The target is a DUF4352 domain-containing protein.

Target sequence: MKKAFYTLPITVLLLLTACSQTSVEKVSGEERSSSTKTDEAYQLGDTLKIDDVIVKITEAKQTDPIQFTKSKKGKIVTIDVDVRNNSKDSIFIDRHDFALVSKGEKAVGYHGYEELPLSEELNRGEQADGKLYFDVKPASSYKLVYKPNFTADQTEIHFDIPAPTSTASSE

Starting minibinder sequence: MVKVLRFRPRGSLGFYVIKIQVDEELAEKLEKKGVEVFDDDDEGYVIFIKIADPEIAERMKALSNDSKKLTEILEELLL

Computed backbone of the complex, before any changes:
């Protein structure tokens, strides 16, 4: 019996590359004259197309910690994200795909707000918005690092986030 | 406790994505092997894996809450 030479061992069987490179492009109307894209960071408010998934970092705010969970690093930054899945596949997008960094130091996640942080499964054509909550040291700016889990390679996308001001909107 | 938190069906790129809660012991072993482990106040220790083999992925989905068998699978796959 058998045929066992079809026992696939493992693991991520690396997709054979077959030129399956992840495509990242800015879809806003704003142009940049530089076409080299090493180390270029996107900006708050840019809309990106990552393969066929549309991602926008819409807002960054300083928000107050809740009564029973104080900030450990001094400041809570809340980031709003919009995602639309225009691909033909289901994806999920998760708060763990994002990190907020300043001067080489990563934020920790902040939990306790009534609205849970971003964790969504999106079928083809679906859209969601959600929030990321970061407990960080105060700084003049931050870098948001996004590592999508739906791409074939190790895609890493950076956004420059100016230090946000306090939000007026409290629930 | 080791359990599957999310399961993305196989996509056109030929792999599944599985979000898994792992316990502290397994998390330490995985970190030593270079697997990125997230420490989350709400979900505990979390990993994400990409799997091309549908038998393994669907078996992990079927065993979503079987901590012992999931641990055995993850040890075989990643350690």
């Amino acid at each position: 019996m058998k045929k066992a030479f079809y026992t696939l061992p493992i693991t991520v069987l690396l997709l054979l590359t077959a030129c399956s490179q992840t495509s990242v492009e800015k879809v806003s109307g704003e142009e940049r004259s530089s076409s080299t894209k090493t180390d270029e960071a996107y900006q708050l408010g840019d809309t990106l197309k990552i393969d066929d998934v549309i991602v926008k970092i819409t807002e960054a705010k300083q928000t107050d910690p809740i009564q029973f969970t104080k900030s450990k690093k001094g400041k809570i930054v809340t980031i709003d994200v919009d995602v639309r899945n225009n691909s033909k596949d289901s994806i999920f997008i998760d708060r763990h795909d994002f990190a907020l960094v300043s001067k080489g130091e990563k934020a920790v996640g902040y939990h306790g707000y009534e609205e849970l942080p971003l964790s969504e499964e999106l079928n083809r054509g679906e859209q969601a918005d959600g929030k990321l909550y970061f407990d960080v040291k105060p700084a003049s700016s931050y870098k948001l690092v996004y590592k999508p889990n739906f791409t074939a390679d190790q895609t890493e996308i950076h956004f420059d986030i100016p230090a946000p001001t306090s939000t007026a909107s409290s629930e | 406790m080791v359990k599957v938190l999310r399961f993305r069906p196989r996509g056109s790129l030929g792999f599944y994505v599985i979000k898994i809660q792992v316990d502290e012991e397994l998390a330490e072993k995985l970190e030593k092997k270079g697997v990125e482990v997230f420490d989350d106040d709400d979900e505990g220790y979390v990993i994400f894996i990409k799997i091309a083999d549908p038998e393994i992925a669907e078996r992990m989905k079927a065993l979503s809450n079987d901590s012992k068998k999931l641990t055995e699978i993850l040890e075989e796959l990643l350690l």

All structures and effects described here are computed predictions, not experimental measurements.

## Round 1

What does p.Arg6Ala/p.Asp53Thr do to the starting binder?

Predicted binding is about the same, and the start remains the running best. In strand 1, Ala6 still meets target Phe92 but loses arginine's hydrogen bonds to target Ser119, which therefore seem dispensable. Binder loop residue 53 hardly reaches the target either way.

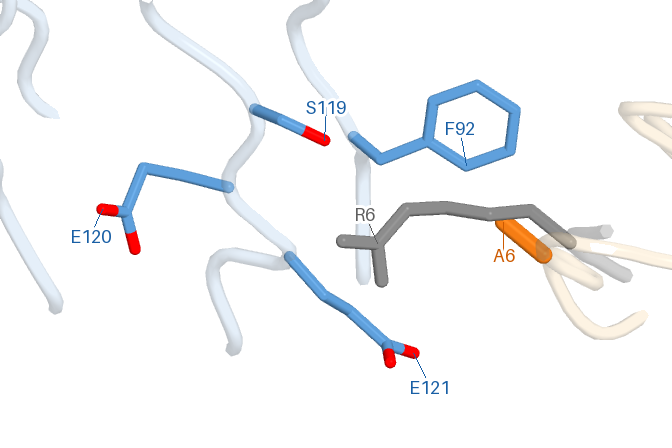
Substitution p.Arg6Ala, with the old side chain gray, the new one orange and target residues, including Phe92 and Ser119, blue. Only one of the repeated predictions is pictured each time, with dashes for its possible hydrogen bonds; the text follows the consensus of the predictions, so the two can differ.

## Round 2

How does replacing two acids, in p.Asp40Tyr/p.Asp42Leu, turn out?

Predicted binding is weaker. In strand 3, Tyr40 lies against target His96 and His111 but gives up aspartate's salt bridge to Arg95 and hydrogen bond to His96. Binder loop residue 42 loses its hydrogen bond to target His111, and the binder moves. This polar patch probably prefers polar partners.

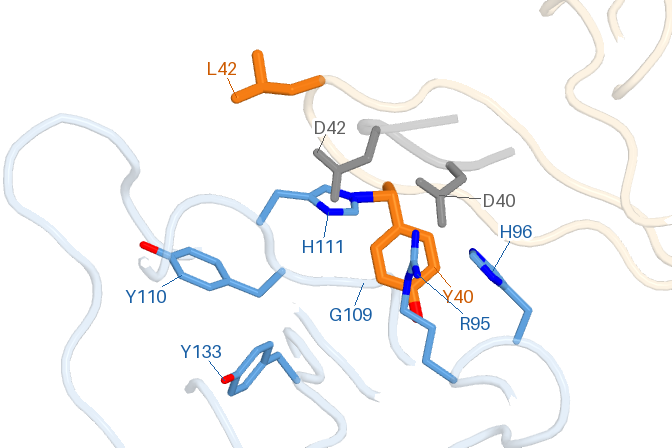
Substitutions p.Asp40Tyr/p.Asp42Leu with target Arg95, His96 and His111.

## Round 3

What follows from p.Arg6Gly/p.Phe38Tyr/p.Asp53Asn?

The result is weaker predicted binding, with no reliable placement of the binder. Its Arg6 had contacted target Phe92 and Ser119, and its Phe38 target His96. Glycine may loosen strand 1, though the three effects cannot be separated.

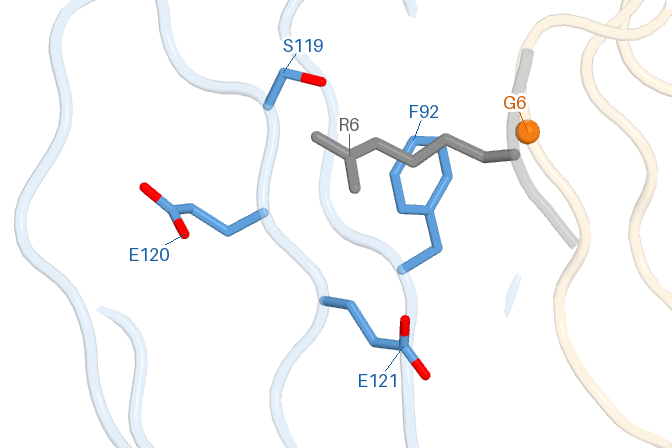
Substitution p.Arg6Gly with target Phe92 and Ser119.

## Round 4

Does p.Val35Tyr, in a binder loop, make a difference?

Predicted binding is essentially unchanged, so valine stays. Neither side chain consistently reaches the target. Elsewhere, binder Glu36 gains salt bridges to target Lys106 and Lys147, perhaps offset by lost packing against target Ile91 and Phe92.

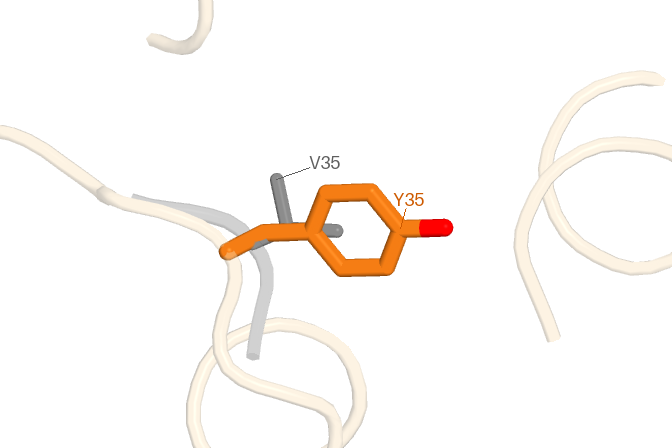
Substitution p.Val35Tyr, with no target residue near enough to draw.

## Round 5

What happens with p.Arg8Tyr in strand 1?

Predicted binding becomes much weaker, and the binder's position is uncertain. Its Arg8 lay along target Ser90, Ile91 and Phe92; a rigid ring may fit poorly where a flexible, charged chain had been.

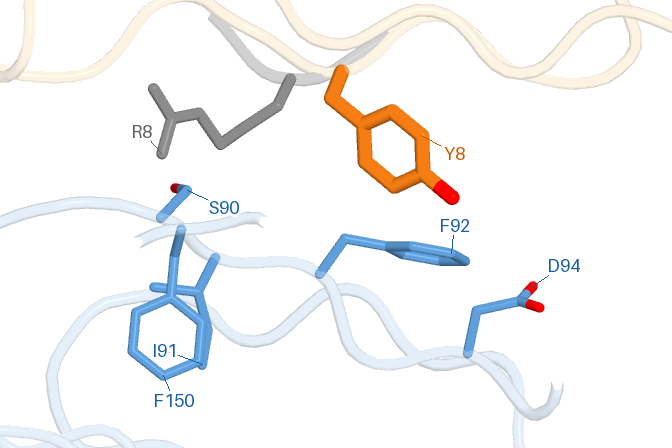
Substitution p.Arg8Tyr with target Ser90, Ile91 and Phe92.

## Round 6

How does p.Val22Ile/p.Val35Tyr/p.Glu76Lys fare?

Predicted binding is stronger, and this becomes the running best. The sites, in strand 2, a loop and helix 3, make no lasting target contact before or after, while binder Phe48 loses contact with target Phe92. The contacts do not explain the gain, and p.Val35Tyr alone was neutral.

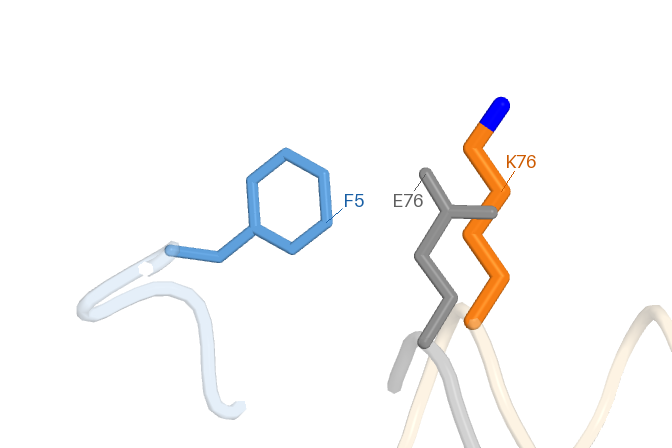
Substitution p.Glu76Lys with target Phe5.

## Round 7

What is the effect of p.Ser12Lys/p.Lys19Gln/p.Asp40Thr?

Much weaker binding is predicted, without a dependable model of the complex. Binder Ser12 had hydrogen-bonded to target Asp89, while binder Lys19 and Asp40 formed salt bridges with target Asp94 and Arg95, respectively. Losing complementary charges is a plausible cause, but no single substitution can be blamed.

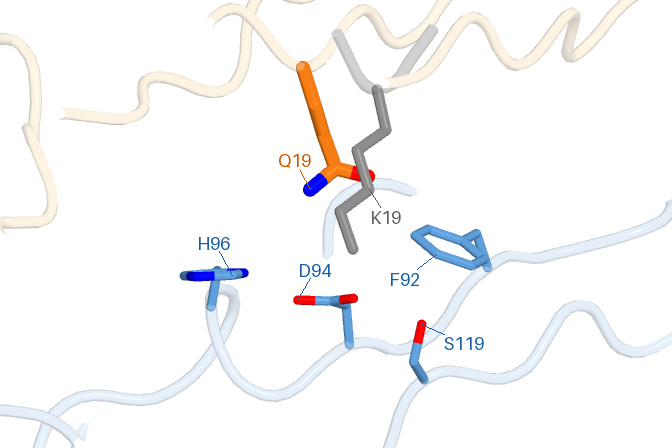
Substitution p.Lys19Gln with target Phe92, Asp94 and His96.

## Round 8

What does the loop substitution p.Asp41His do?

It makes predicted binding stronger and joins the running best. Aspartate simply rested against target His111; histidine keeps that contact and adds a hydrogen bond. A ring able to donate or accept such bonds may suit this neighbor, although the binder also repositions.

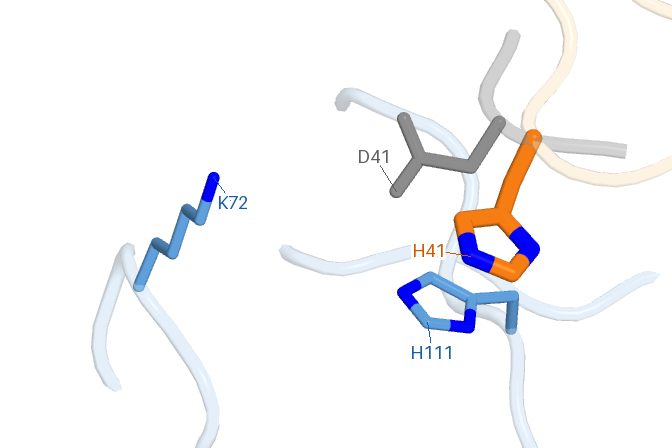
Substitution p.Asp41His with target Lys72 and His111.

## Round 9

How does the binder respond to p.Phe15Leu/p.Val17Gln/p.Lys50Ser, in strands 2 and 4?

Its predicted binding is far weaker. Leu15 loses phenylalanine's packing against target Phe150, Thr151 and Ala152, and binder Ser50 loses lysine's hydrogen bond to the target Thr151 backbone. Binder Gln17 trades packing against target Phe92 and Asn149 for a hydrogen bond to the latter's backbone. The binder shifts, possibly because the shortened side chains no longer hold this target loop.

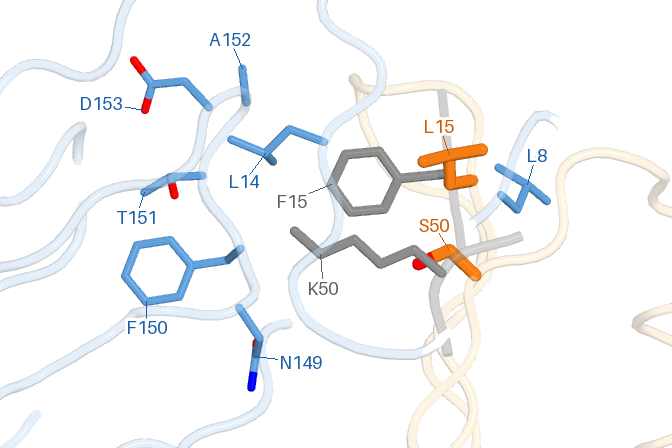
Substitutions p.Phe15Leu/p.Lys50Ser with target Asn149, Phe150, Thr151 and Ala152.

## Round 10

What comes of p.Arg8Lys/p.Pro9Lys in strand 1?

Stronger predicted binding makes this the running best. Lys8 retains arginine's contacts with target Ser90 and Phe92, adds Ile91, and forms a salt bridge with Glu121. Binder Lys9 only grazes the target, but neighboring Arg10 now engages target Ser87 and Asp89. The new charge pair could help, as could freeing the strand from proline; neither is tested alone.

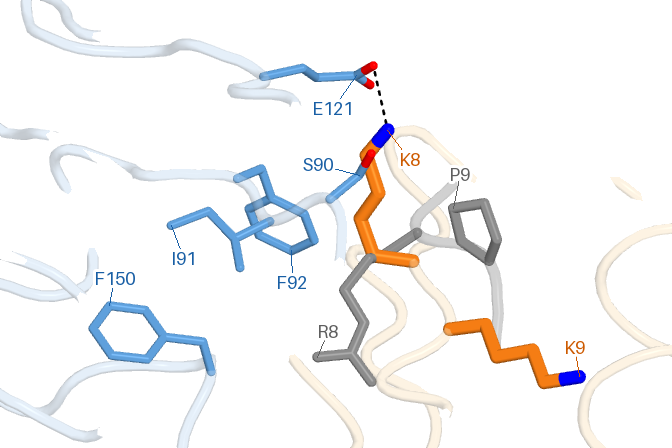
Substitutions p.Arg8Lys/p.Pro9Lys with target Ser90, Ile91, Phe92 and Glu121.

## Round 11

How does p.Phe48Val in strand 4 compare?

Predicted binding is much weaker. Phenylalanine spanned target Phe92, Asp94 and His96, whereas valine only brushes that area. The binder moves, and its strand 1 loses packing against target Ile91 and Glu121. The large ring appears to seat the wider interface.

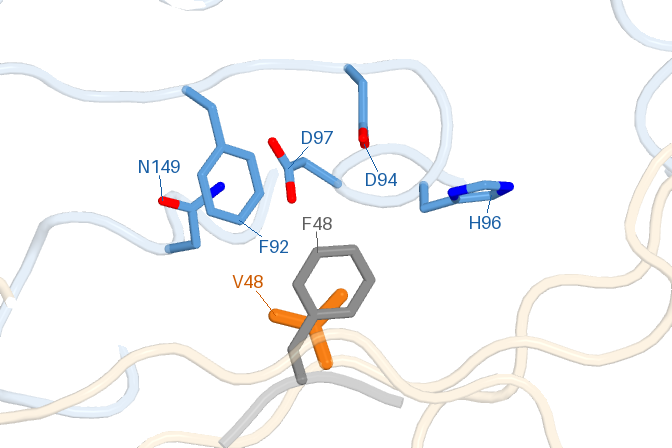
Substitution p.Phe48Val with target Phe92, Asp94 and His96.

## Round 12

What does p.Lys8Arg/p.Phe48Gly bring?

It leaves predicted binding far weaker. In the shifted binder, Gly48 loses all the ring's contacts, and Arg8 keeps the salt bridge to target Glu121 but not lysine's packing. Round 11 suggests that losing the ring could be enough to explain this.

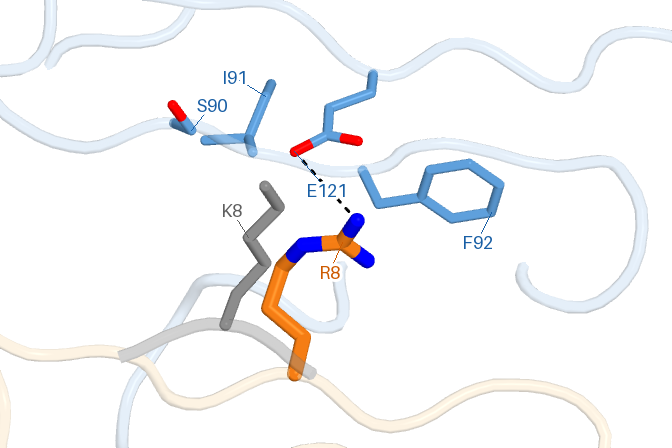
Substitution p.Lys8Arg with target Ser90, Ile91, Phe92 and Glu121.

## Round 13

What happens when p.Lys19Glu reverses a charge in strand 2?

Binding is predicted to be much weaker. Lysine's salt bridge with target Asp94 gives way to two negative charges close together, and the binder is displaced. Repulsion probably outweighs glutamate's new hydrogen bond to target His96.

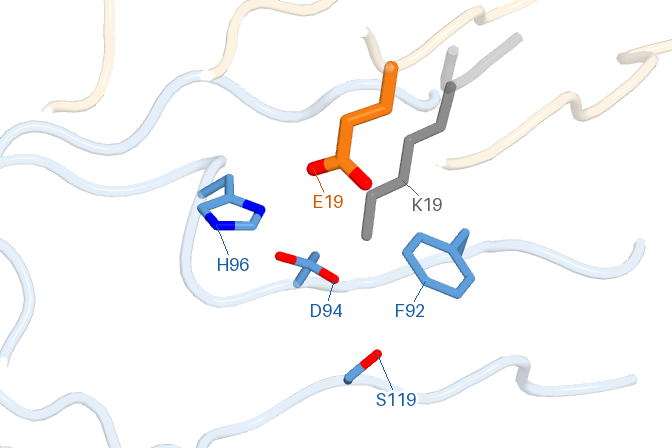
Substitution p.Lys19Glu with target Asp94 and His96.

## Round 14

Does p.Arg6Val in strand 1 matter?

Predicted binding holds about level, and the running best keeps arginine. Valine preserves contact with target Phe92 while dropping the hydrogen bond to Ser119 and salt bridge to Glu121. As with alanine, modest nonpolar contact seems sufficient here.

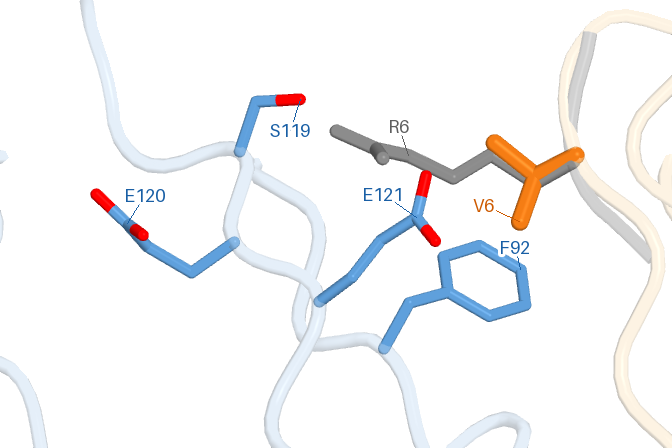
Substitution p.Arg6Val with target Phe92, Ser119 and Glu121.

## Round 15

How does p.Ser12His/p.Phe15Asn/p.Ala52Leu turn out?

Predicted binding is far weaker, and no trustworthy arrangement emerges. Binder Ser12 had bonded to target Asp89, binder Phe15 covered target Phe150 through Ala152, and binder Ala52 skimmed target Leu15 and Leu16. Lost aromatic packing or crowding by the larger loop residues could be responsible.

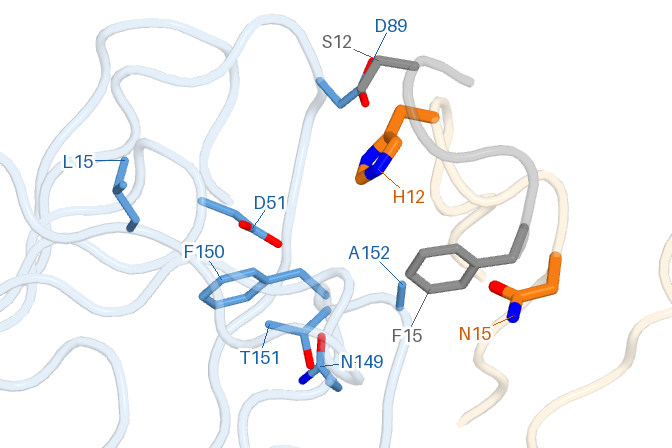
Substitutions p.Ser12His/p.Phe15Asn with target Asp89, Phe150, Thr151 and Ala152.

## Round 16

What is the result of p.Lys50Tyr in strand 4?

Much weaker predicted binding follows. Lysine donated hydrogen bonds to the backbone of target Pro148, Thr151 and Asp153. Tyrosine lies against target Thr11, Leu13 and Asn149 but makes none of those bonds, suggesting that packing cannot replace an ammonium group among backbone carbonyls.

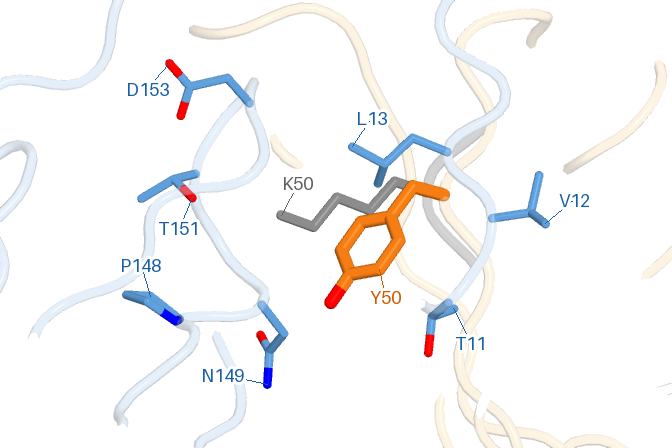
Substitution p.Lys50Tyr with target Pro148, Asn149, Thr151 and Asp153.

## Round 17

How does p.Glu43Asn, also in strand 4, fare?

Predicted binding is far weaker, and the binder cannot be placed with confidence. Glutamate formed a salt bridge with target Arg95, despite lying near the like charge of target Asp94. That attraction seems to matter more than the repulsion, and neutral asparagine cannot supply it.

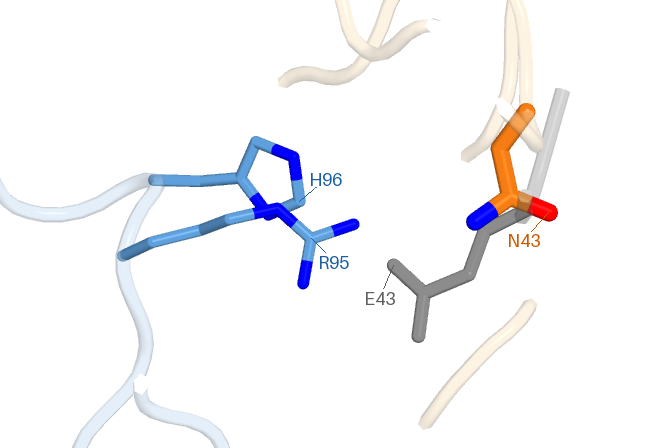
Substitution p.Glu43Asn with target Arg95 and His96.

## Round 18

What does p.Arg10Phe/p.His41Gln/p.Lys50Ser do?

It makes predicted binding much weaker and leaves the new contacts unclear. Binder Arg10 had a salt bridge to target Asp89 and hydrogen bonds to Ser87 and the Phe150 backbone. Binder His41 touched target His111, and binder Lys50 held the target backbone around Thr151. Removing both positive side chains probably hurts, though their shares are unknown.

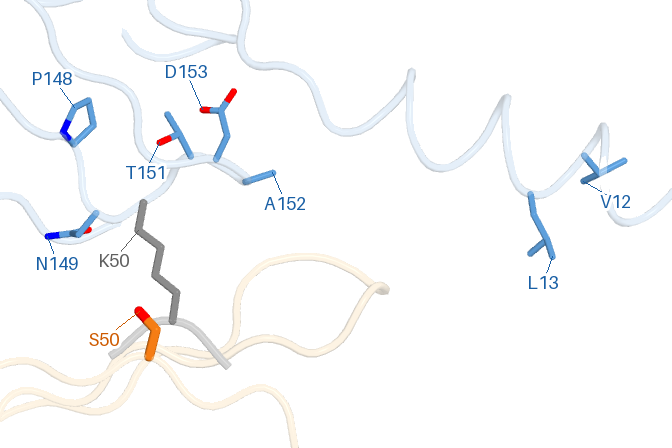
Substitution p.Lys50Ser with target Pro148, Thr151 and Asp153.

## What the predictions favor

The overall best design comes from round 10 and carries p.Arg8Lys/p.Pro9Lys/p.Val22Ile/p.Val35Tyr/p.Asp41His/p.Glu76Lys. Its predicted binding is much stronger than the starting design's, and its interface is confidently modelled.

Final sequence: MVKVLRFKKRGSLGFYVIKIQIDEELAEKLEKKGYEVFDDHDEGYVIFIKIADPEIAERMKALSNDSKKLTEILEKLLL

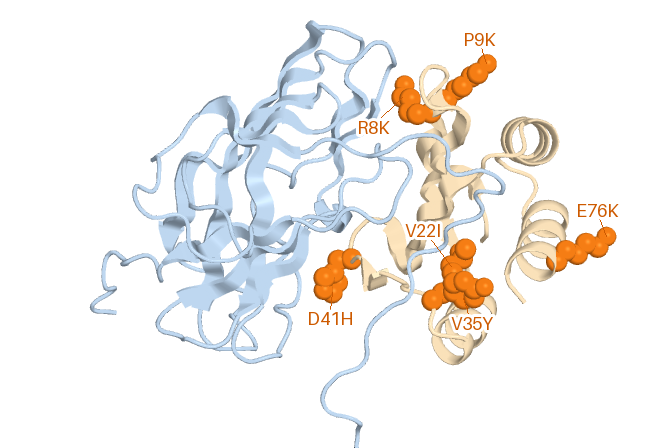
The final complex, with the target pale blue, the binder pale orange and side chains that differ from the start as orange spheres.

The predictions favor an aromatic center surrounded by matched polar groups. Single substitutions give the clearest support for four binder residues: Phe48 against target Phe92, Asp94 and His96; positive Lys19 opposite target Asp94; negative Glu43 opposite target Arg95; and Lys50 bonding to the backbone of target Pro148, Thr151 and Asp153.

They also favor histidine at binder position 41, beside target His111, and a flexible positive side chain at position 8, best as lysine together with Lys9. Evidence from combined substitutions is less direct, but supports keeping binder Arg10 and Ser12 at target Asp89, binder Phe15 and Val17 along the target's Asn149 to Ala152 loop, and binder Asp40 at target Arg95 and His96. Binder position 6 tolerates alanine or valine.

The changes to avoid in the binder, by these predictions, are shrinking Phe48, reversing the charge at 19, neutralizing Glu43, and placing tyrosine at 8 or 50.